# Notebook: a helical minibinder against chloramphenicol acetyltransferase

The target is chloramphenicol acetyltransferase from Thermodesulfobacteriota, possibly one domain of it. The family is known for inactivating the antibiotic chloramphenicol by acetylating it. The binder is a 71-residue minibinder. All structures and outcomes here are computed, not measured, so whether any design really binds is unknown.

Target sequence: MPMKKIDLATYKRRGMFAAFKDRDIPFFSTSSHIDISNLKKIIDDQRCGFFLSISFLITKAVNLVPELRHRVINGELFEFQRIDPGFTVLLEDETFSFCDSRYFEAFEEYRRYSEIKIQEVKECPDQSTGEKHHMFFITSLPWFSFTSIVHPHDRLYGYIPVVSIGKYFQEGERLLLPVGIQVNHALVDGIHVGKFYQHLSDMCECSELWLSV

Starting binder sequence: SLPSFDEVLDALRRSDNPEAQAFYRRFMRFIAATKRRNGASDAEIVAVMQRSRSGRAALRYLYAYYDVYIR

Computed backbone of the complex, before any changes:
């Protein structure tokens, strides 16, 4: 995956980076509701899967925010041109496997590739984390509608964003999806998280733009 | 000043970036479908899109792609 080194001398957030990079708890986590009423209608009409549809949109939204593509690798700061989703697959014994997918521009390519990868890990579970700097993580929690969530922090991969998807629920005329994102404050500020939520919300409002063949 | 709708579309169409070009094609399909549903002309399409949540979201996304891949 192509990446470009960011020169710390010209990095506009160098002060915030210095302030947070060595903290014991350098991350913050936010949760918000996304109105998925239109998305659900489109998914039902097209008979596509909910998880692959929403994870495709999340993957596009994350990739539109440059700060979510920033990584610290061996003490150096990089921006990846693209980051790929890795998500969890629940197995028949109620354990899970990591499943590595990829960014695709077209939903059909993402769905086809991801379906193959999901089947592969169901047959041969991969619970190794491997080297994952070019990825971001999606955790599906369809059993409850969380209001907040915090994930375990890993110093090696602590710069990788983690997106959580909860159980959607009806509120009046709206179908609401809990969506969490956990980020490293050395690289990401509240405004960047705000941009992520706005992109995801807009994608859900015009999901026929993204999911139509 | 801010680029116009037509200027943004032209920039995405002419871009060497594969993501910008692919988005342009996808957006043009969305536009074509929107025009058919509403009996709208090319001159009317922006106003038509601004009247719905879906259309306004699509327009914000068009400019988001311009900001990321062109500017």
């Amino acid at each position: 995956m192509p990446m470009k080194k960011i020169d710390l001398a010209t990095y506009k957030r160098r002060g915030m980076f210095a302030a947070f990079k060595d903290r014991d708890i350098p991350f913050f986590s936010t949760s918000s509701h996304i109105d998925i009423s239109n998305l659900k209608k489109i998914i039902d009409d097209q008979r596509c899967g909910f998880f692959l549809s929403i994870s495709f949109l999340i993957t596009k939204a994350v990739n539109l925010v440059p700060e979510l593509r920033h990584r610290v690798i061996n003490g150096e700061l990089f921006e990846f041109q693209r980051i790929d989703p890795g998500f969890t697959v629940l197995l028949e014994d109620e354990t899970f496997s990591f499943c590595d997918s990829r960014y695709f521009e077209a939903f059909e390519e993402y769905r086809r590739y991801s379906e193959i990868k999901i089947q592969e890990v169901k047959e041969c579970p991969d619970q190794s984390t491997g080297e994952k700097h070019h990825m971001f993580f999606i955790t599906s929690l369809p059993w409850f509608s969380f209001t907040s969530i915090v994930h375990p922090h890993d110093r090696l991969y602590g710069y990788i964003p983690v997106v959580s998807i909860g159980k959607y629920f009806q509120e009046g005329e709206r179908l609401l999806l809990p969506v969490g994102i956990q980020v490293n404050h050395a690289l990401v500020d509240g405004i960047h998280v705000g941009k992520f939520y706005q992109h995801l919300s807009d994608m859900c409002e015009c999901s026929e733009l993204w999911l139509s063949v | 000043s801010l680029p116009s709708f037509d200027e943004v579309l032209d920039a995405l169409r002419r871009s060497d970036n594969p993501e910008a070009q692919a988005f342009y094609r996808r957006f043009m399909r969305f536009i074509a479908a929107t025009k058919r549903r509403n009996g709208a002309s090319d001159a009317e399409i922006v106003a038509v899109m601004q009247r719905s949540r879906s259309g306004r979201a699509a327009l914000r996304y068009l400019y988001a792609y311009y900001d990321v891949y062109i500017r």

The target site has a greasy centre and a charged rim. Leu64, Leu209 and Trp210, all in target helices, make up much of the centre. Around them lie acidic residues, including Asp202, Glu205 and Glu208, while Tyr103, Glu105 and Arg82 sit in loops at one side. The binder meets this surface with its helix 2 and helix 4. Each trial makes one swap in the current lead, which at first is the starting design.

## Helix 2, from the Glu105 loop to Val213

The first trial is R26A. Scored against the current lead, its predicted binding is judged equivalent, and the lead stays. Arg26 of the binder forms a salt bridge with target Glu105, bonds to that residue's backbone and rests against Trp210. Ala26 keeps only a marginal contact with Leu209. Two contacts also vanish elsewhere, Ala58 with Cys206 and Tyr69 with Arg82. The charge pair with Glu105 probably adds little in this model.

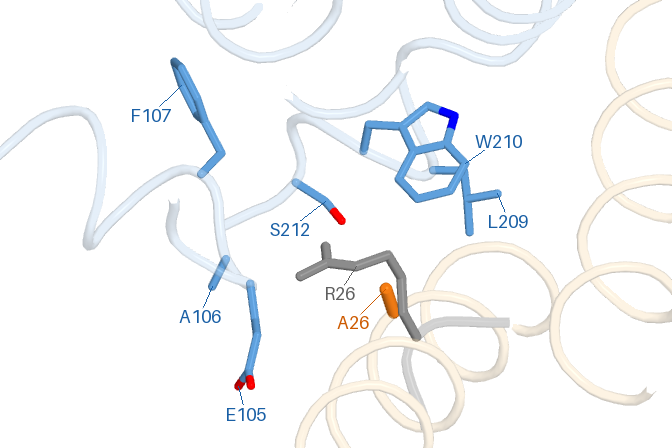
Close-up of R26A, with the old side chain gray, the new one orange and target residues including Glu105, Leu209 and Trp210 blue. The close-ups each come from a single predicted structure, whose polar contacts are dashed; the description keeps to bonds found in a majority of the models.

The next trial is E19Q, scored from the same lead; the predicted verdict is inconsequential, and the lead stays. Glu19 hydrogen-bonds to target Tyr103 and lies against both Tyr103 and Glu105. Gln19, similar in size but uncharged, touches only Glu105, and the binder's Tyr69 loses its bond to Arg82. The negative charge at 19 seems dispensable here.

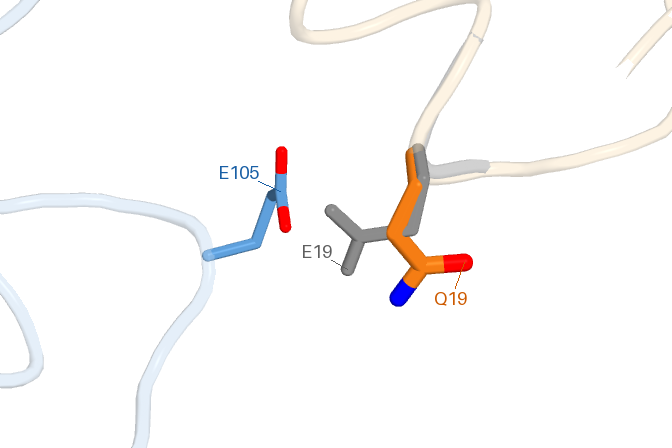
Close-up of E19Q, with the old binder laid onto the new pose and target Glu105 drawn.

Next comes R29L. There is reason to expect, from the model, that it makes binding neither stronger nor weaker, so the lead is unchanged. Arg29 has only a slight contact with target Val213, and Leu29 has no lasting one. Ala58 also loses Cys206. With so little contact to give up, a flat result is unsurprising.

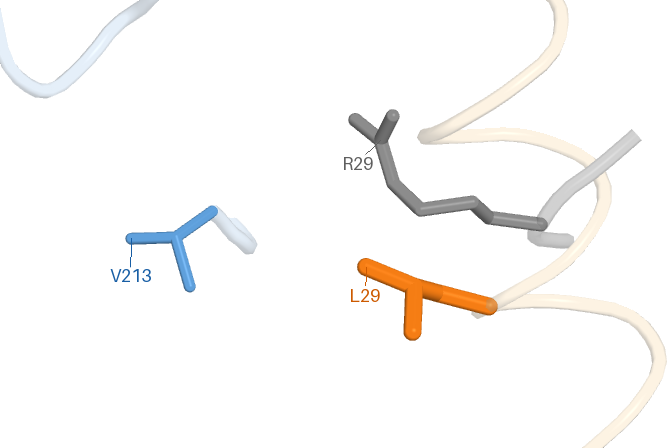
Close-up of R29L beside target Val213.

## The later turns of helix 4

This trial is A64P. Against the current lead, it is predicted to leave a much poorer binder, and it is not carried forward. Ala64 makes only slight contact with target His199, so little is lost there directly. The variant has no reliably predicted placement, which means its contacts can't be read. Proline fits poorly inside a helix, and a disturbed helix 4 is the likely reason.

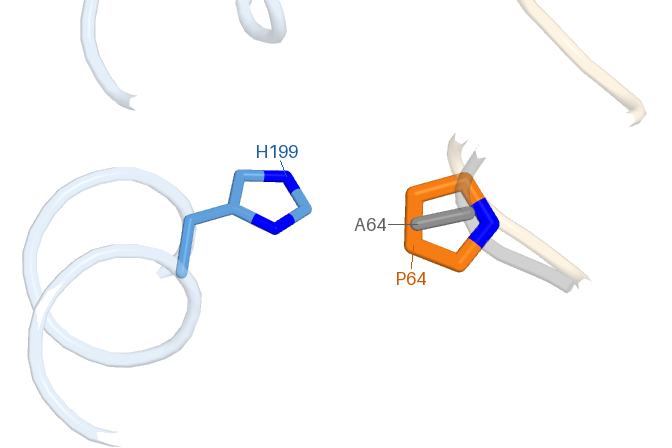
Close-up of A64P beside target His199.

The next swap, V68Y, appears to be neutral in the prediction, and the lead stays. Val68 only grazes target Leu64. Tyr68 settles against Leu64 and hydrogen-bonds to the backbone of Gln81, while Arg29 gains a bond to the backbone of Val213. Against that, Tyr69 loses Arg82. The added contacts bring no predicted benefit, and the contact list doesn't say why.

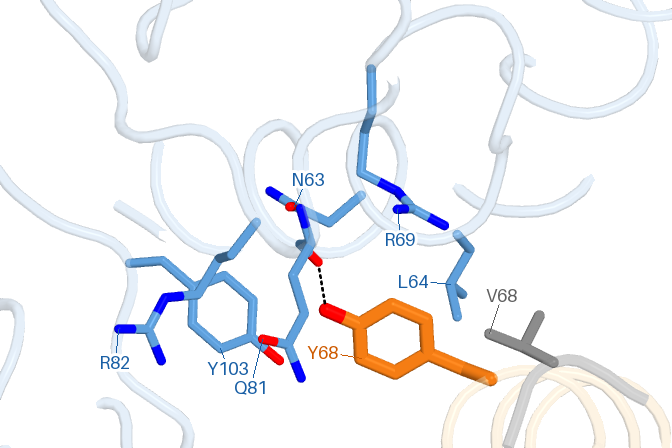
Close-up of V68Y, with target residues including Leu64, Gln81 and Arg82 drawn.

## Helix 2 over Leu209 and Tyr103

This trial is F27N. Scored against the current lead, its predicted binding is judged far worse, and the swap is dropped. Phe27 lies against target Leu209. Asn27 gives no dependable pose, so there are no new contacts to compare. The likely reason is polarity: a small polar side chain is a poor partner for the greasy leucine that Phe27 covers.

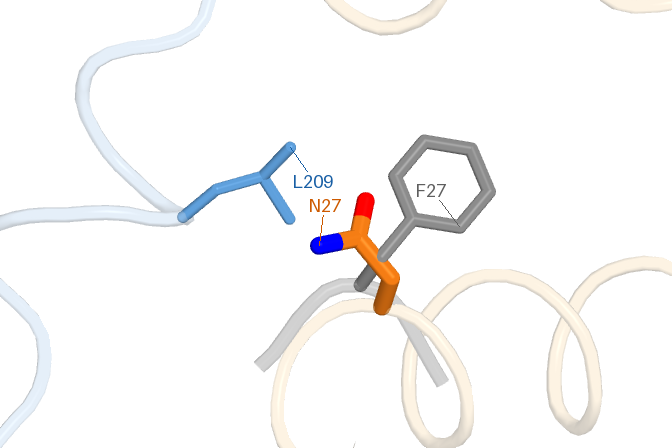
Close-up of F27N beside target Leu209.

Position 19 returns with E19I; the predicted verdict is inconsequential, and the lead stays. As with glutamine, the hydrogen bond and contact with target Tyr103 disappear, the contact with Glu105 remains, and Tyr69 loses Arg82. Acidic, polar and greasy side chains all come out level at 19, which suggests a tolerant position in this background.

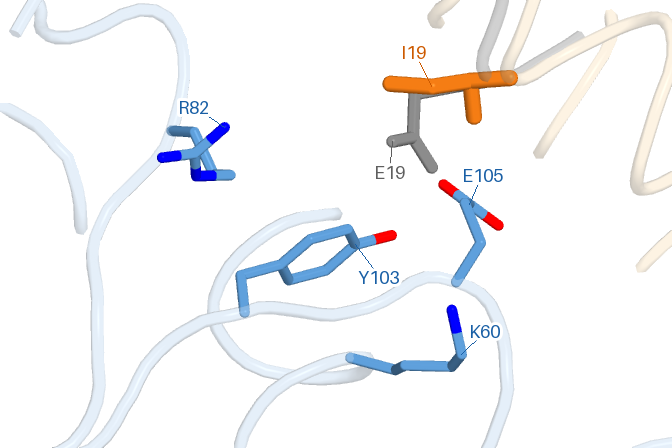
Close-up of E19I, with target Lys60, Arg82, Tyr103 and Glu105 drawn.

The next trial is F30T. There is reason to expect, from the model, that it makes binding weaker, so it is not kept. Phe30 lies against target Glu208 and Leu209; Thr30 keeps Leu209 but loses Glu208. Tyr69 also loses Arg82, though that loss accompanies several neutral swaps. Threonine is smaller and has no aromatic ring, so it probably covers this patch less well.

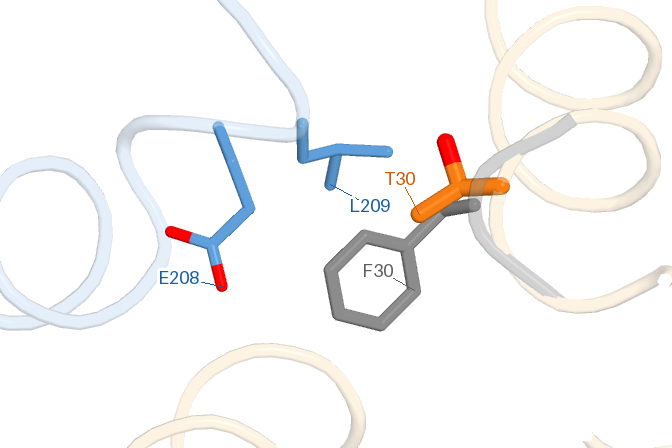
Close-up of F30T, with target Glu208 and Leu209 drawn.

## Helix 4 across Trp210, Leu64 and Cys206

This trial is Y65R. Against the current lead, it is predicted to leave a much poorer binder, and the lead stays. Tyr65 rests against target Leu64 and Trp210, in the greasy centre. The arginine variant has no trustworthy pose. The probable cost is an aromatic side chain replaced by a charged one where the neighbours are greasy.

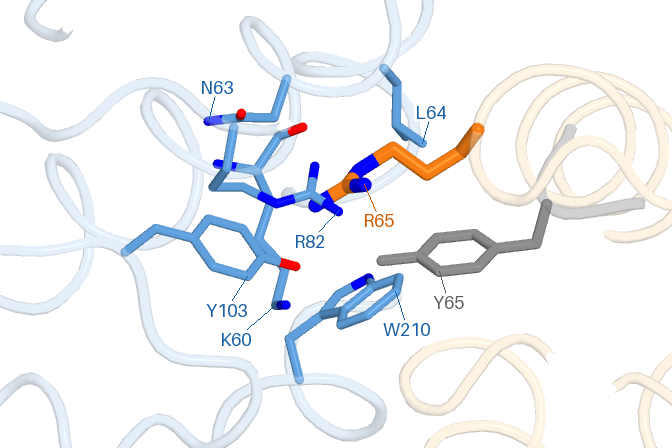
Close-up of Y65R, with the variant laid onto the earlier design's pose and target residues including Leu64 and Trp210 drawn.

Next is A57H, which appears to be neutral in the prediction and is not carried forward. Ala57 touches target Asp202 and Cys206. His57 keeps both, adds Leu209 and hydrogen-bonds to Trp210. Elsewhere, however, Glu19 loses Glu105, Phe30 loses Glu208 and Arg53 loses its salt bridge with Glu205. The local gains may simply be offset by these losses.

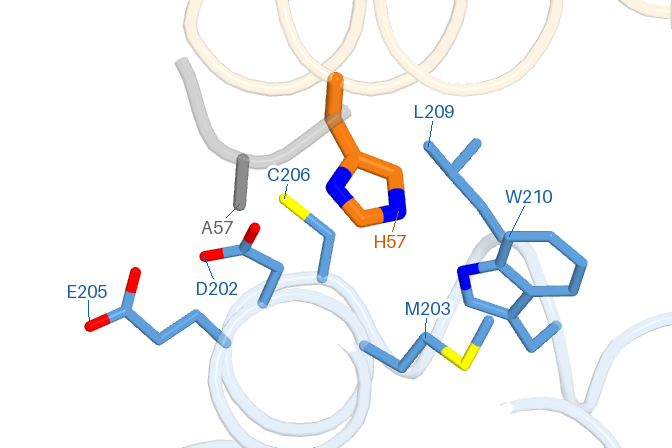
Close-up of A57H, with target residues including Asp202, Cys206, Leu209 and Trp210 drawn.

Position 65 is tried again with Y65D. Scored against the current lead, its predicted binding is judged far worse, and the lead stays. The same contacts with target Leu64 and Trp210 are at stake, and again no pose can be relied on. Arginine and aspartate carry opposite charges yet fare alike, so the sign of the charge is unlikely to be the issue. Loss of the aromatic ring fits both.

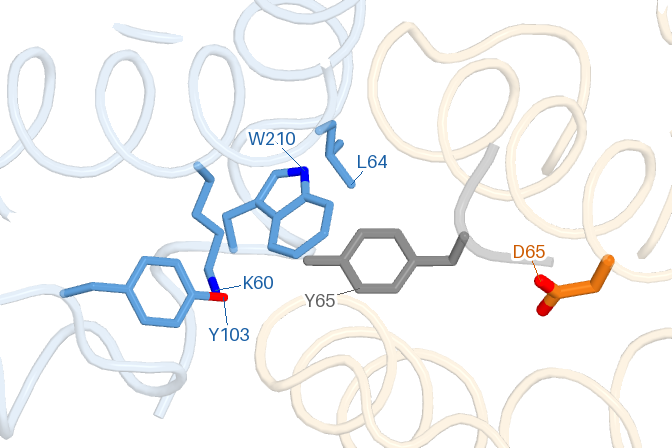
Close-up of Y65D, with the variant laid onto the earlier design's pose and target Lys60, Leu64, Tyr103 and Trp210 drawn.

The next trial is A58E; the predicted verdict is strongly detrimental, and the swap is dropped. Ala58 is a small residue resting against target Cys206. Glu58 is longer and charged, and its variant has no dependable pose. Either its size or its charge could be responsible, and this swap alone can't separate them.

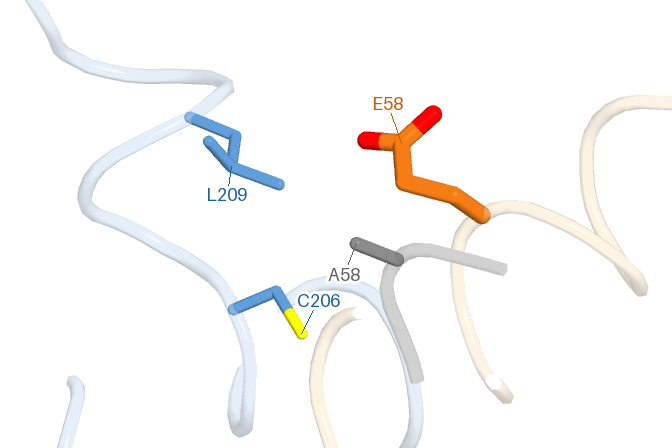
Close-up of A58E, with target Cys206 and Leu209 drawn.

## Helix 2 at Glu208 and Leu209

Position 30 now receives tyrosine, as F30Y. There is reason to expect, from the model, that it makes binding much stronger, and it becomes the current lead. Tyr30 keeps Phe30's contacts with target Glu208 and Leu209. Further off, Tyr69 gains a contact with Leu64 and bonds to Arg69 and to the backbone of Asn63, while Tyr65 loses Trp210. Tyrosine keeps the aromatic ring and adds a polar group, which may suit a patch that is part greasy, part acidic. The contacts at position 30 itself don't explain so large a gain.

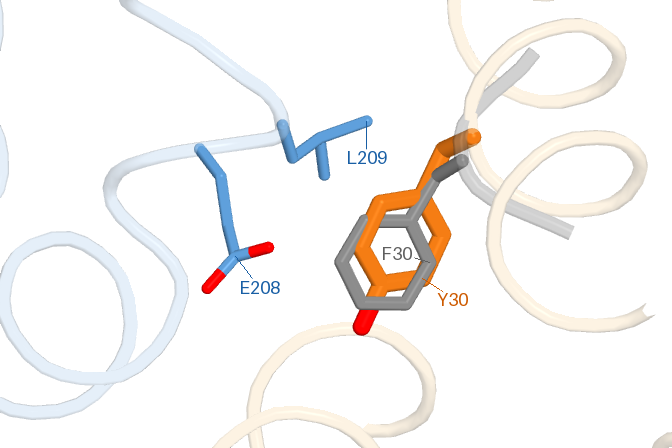
Close-up of F30Y, with target Glu208 and Leu209 drawn.

## Helix 4 against the new lead

With Tyr30 in place, the next trial is A58M. Against the current lead, it is predicted to leave a much poorer binder, so it is not kept. Ala58 touches target Cys206, whereas Met58 reaches Leu209 instead. Arg26 gains bonds to the backbones of Glu105 and Leu209, and Arg53 gains Cys206. In exchange, Arg26 and Phe27 lose their contacts with Leu209, and Glu19 loses Glu105. Methionine is uncharged, so excess size is the explanation that fits both swaps at 58.

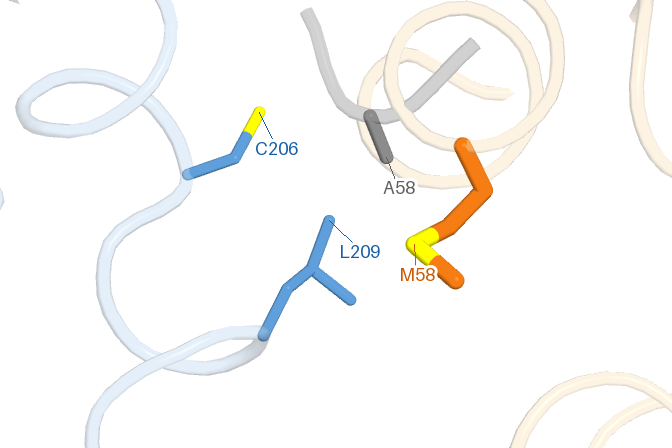
Close-up of A58M, with target Cys206 and Leu209 drawn.

Next is V68L, which appears to compromise binding in the prediction; the lead stays. In this lead, Val68 rests against target Leu64 and Pro66, but Leu68 only grazes Leu64. Phe23 gains Leu209, yet Glu19 loses Tyr103 and Ala22 loses Glu105. Like charges also come close, Glu19 to Glu105 and Arg26 to Lys60, and their repulsion may contribute. Size alone doesn't explain the result, since the larger tyrosine is neutral at 68, although in the earlier lead.

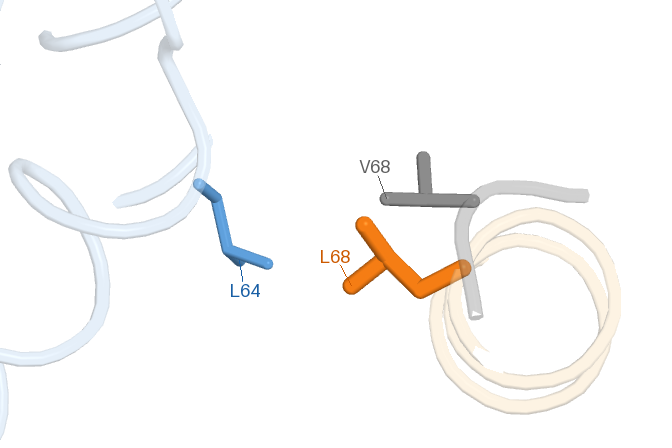
Close-up of V68L, with the old binder laid onto the new pose and target Leu64 drawn.

The next trial is Y61N. Scored against the current lead, its predicted binding is judged better, and it is carried forward beside F30Y. Tyr61 touches target Leu64, Met203 and Trp210. Asn61 gives up the first two but keeps Trp210 and adds a hydrogen bond to it. Arg26 gains bonds to the backbones of Leu209 and Ser212, and Arg29 to that of Val213. Glu19 loses Glu105, and Tyr69 loses Leu64 and the Asn63 backbone. A smaller, polar side chain appears to suit this spot, perhaps through the new bond to Trp210.

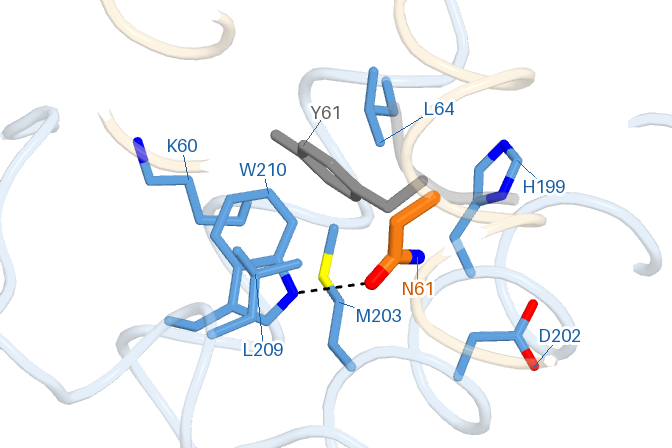
Close-up of Y61N, with target residues including Leu64, Met203 and Trp210 drawn.

## The final interface

The best design is therefore the last lead, the starting binder with F30Y and Y61N. It is predicted to bind far better than the start, and its modelled interface is confident.

Final binder sequence: SLPSFDEVLDALRRSDNPEAQAFYRRFMRYIAATKRRNGASDAEIVAVMQRSRSGRAALRNLYAYYDVYIR

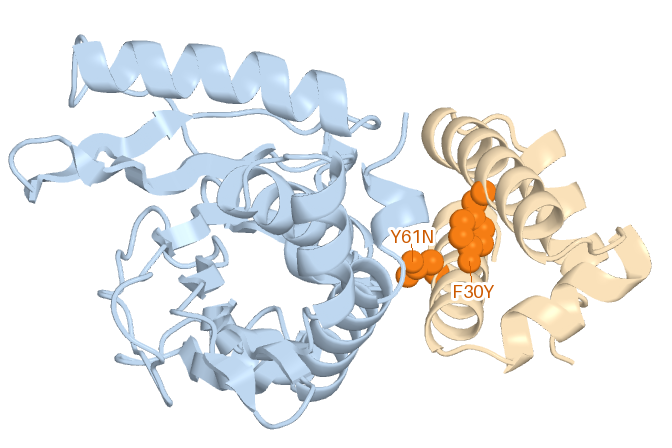
The whole final complex, with the target pale blue, the binder pale orange and the side chains that differ from the start shown as orange spheres.

## What this target wants from a binder

The predictions favor an aromatic core over the target's Leu64, Leu209 and Trp210. Position 65 wants an aromatic residue, and both charged replacements fail badly in the model. Position 27 likewise favors Phe over Asn. At 30, tyrosine is predicted to beat phenylalanine, and threonine to fall behind it, so an aromatic ring with a polar group is the best choice tried.

Helix 4 needs more restraint. Position 58, beside Cys206, favors a small alanine, and 64 should stay free of proline. Position 61 accepts a smaller polar residue, with asparagine preferred to tyrosine once Tyr30 is present. Position 68 is less clear: tyrosine is neutral in one background and leucine worse in another, so valine remains the safe choice.

The rim is more forgiving. Swaps at 19, 26 and 29 are predicted to be neutral, but all were tried before Tyr30 and Asn61 arrived. In the final model, Arg26 and Arg29 make additional bonds to the target's backbone, so they may matter more now. Arg53 and Arg60 pair with acidic target residues and look sensible to keep, though neither has been tested. A new contact is not enough by itself: V68Y and A57H both add contacts without any predicted gain.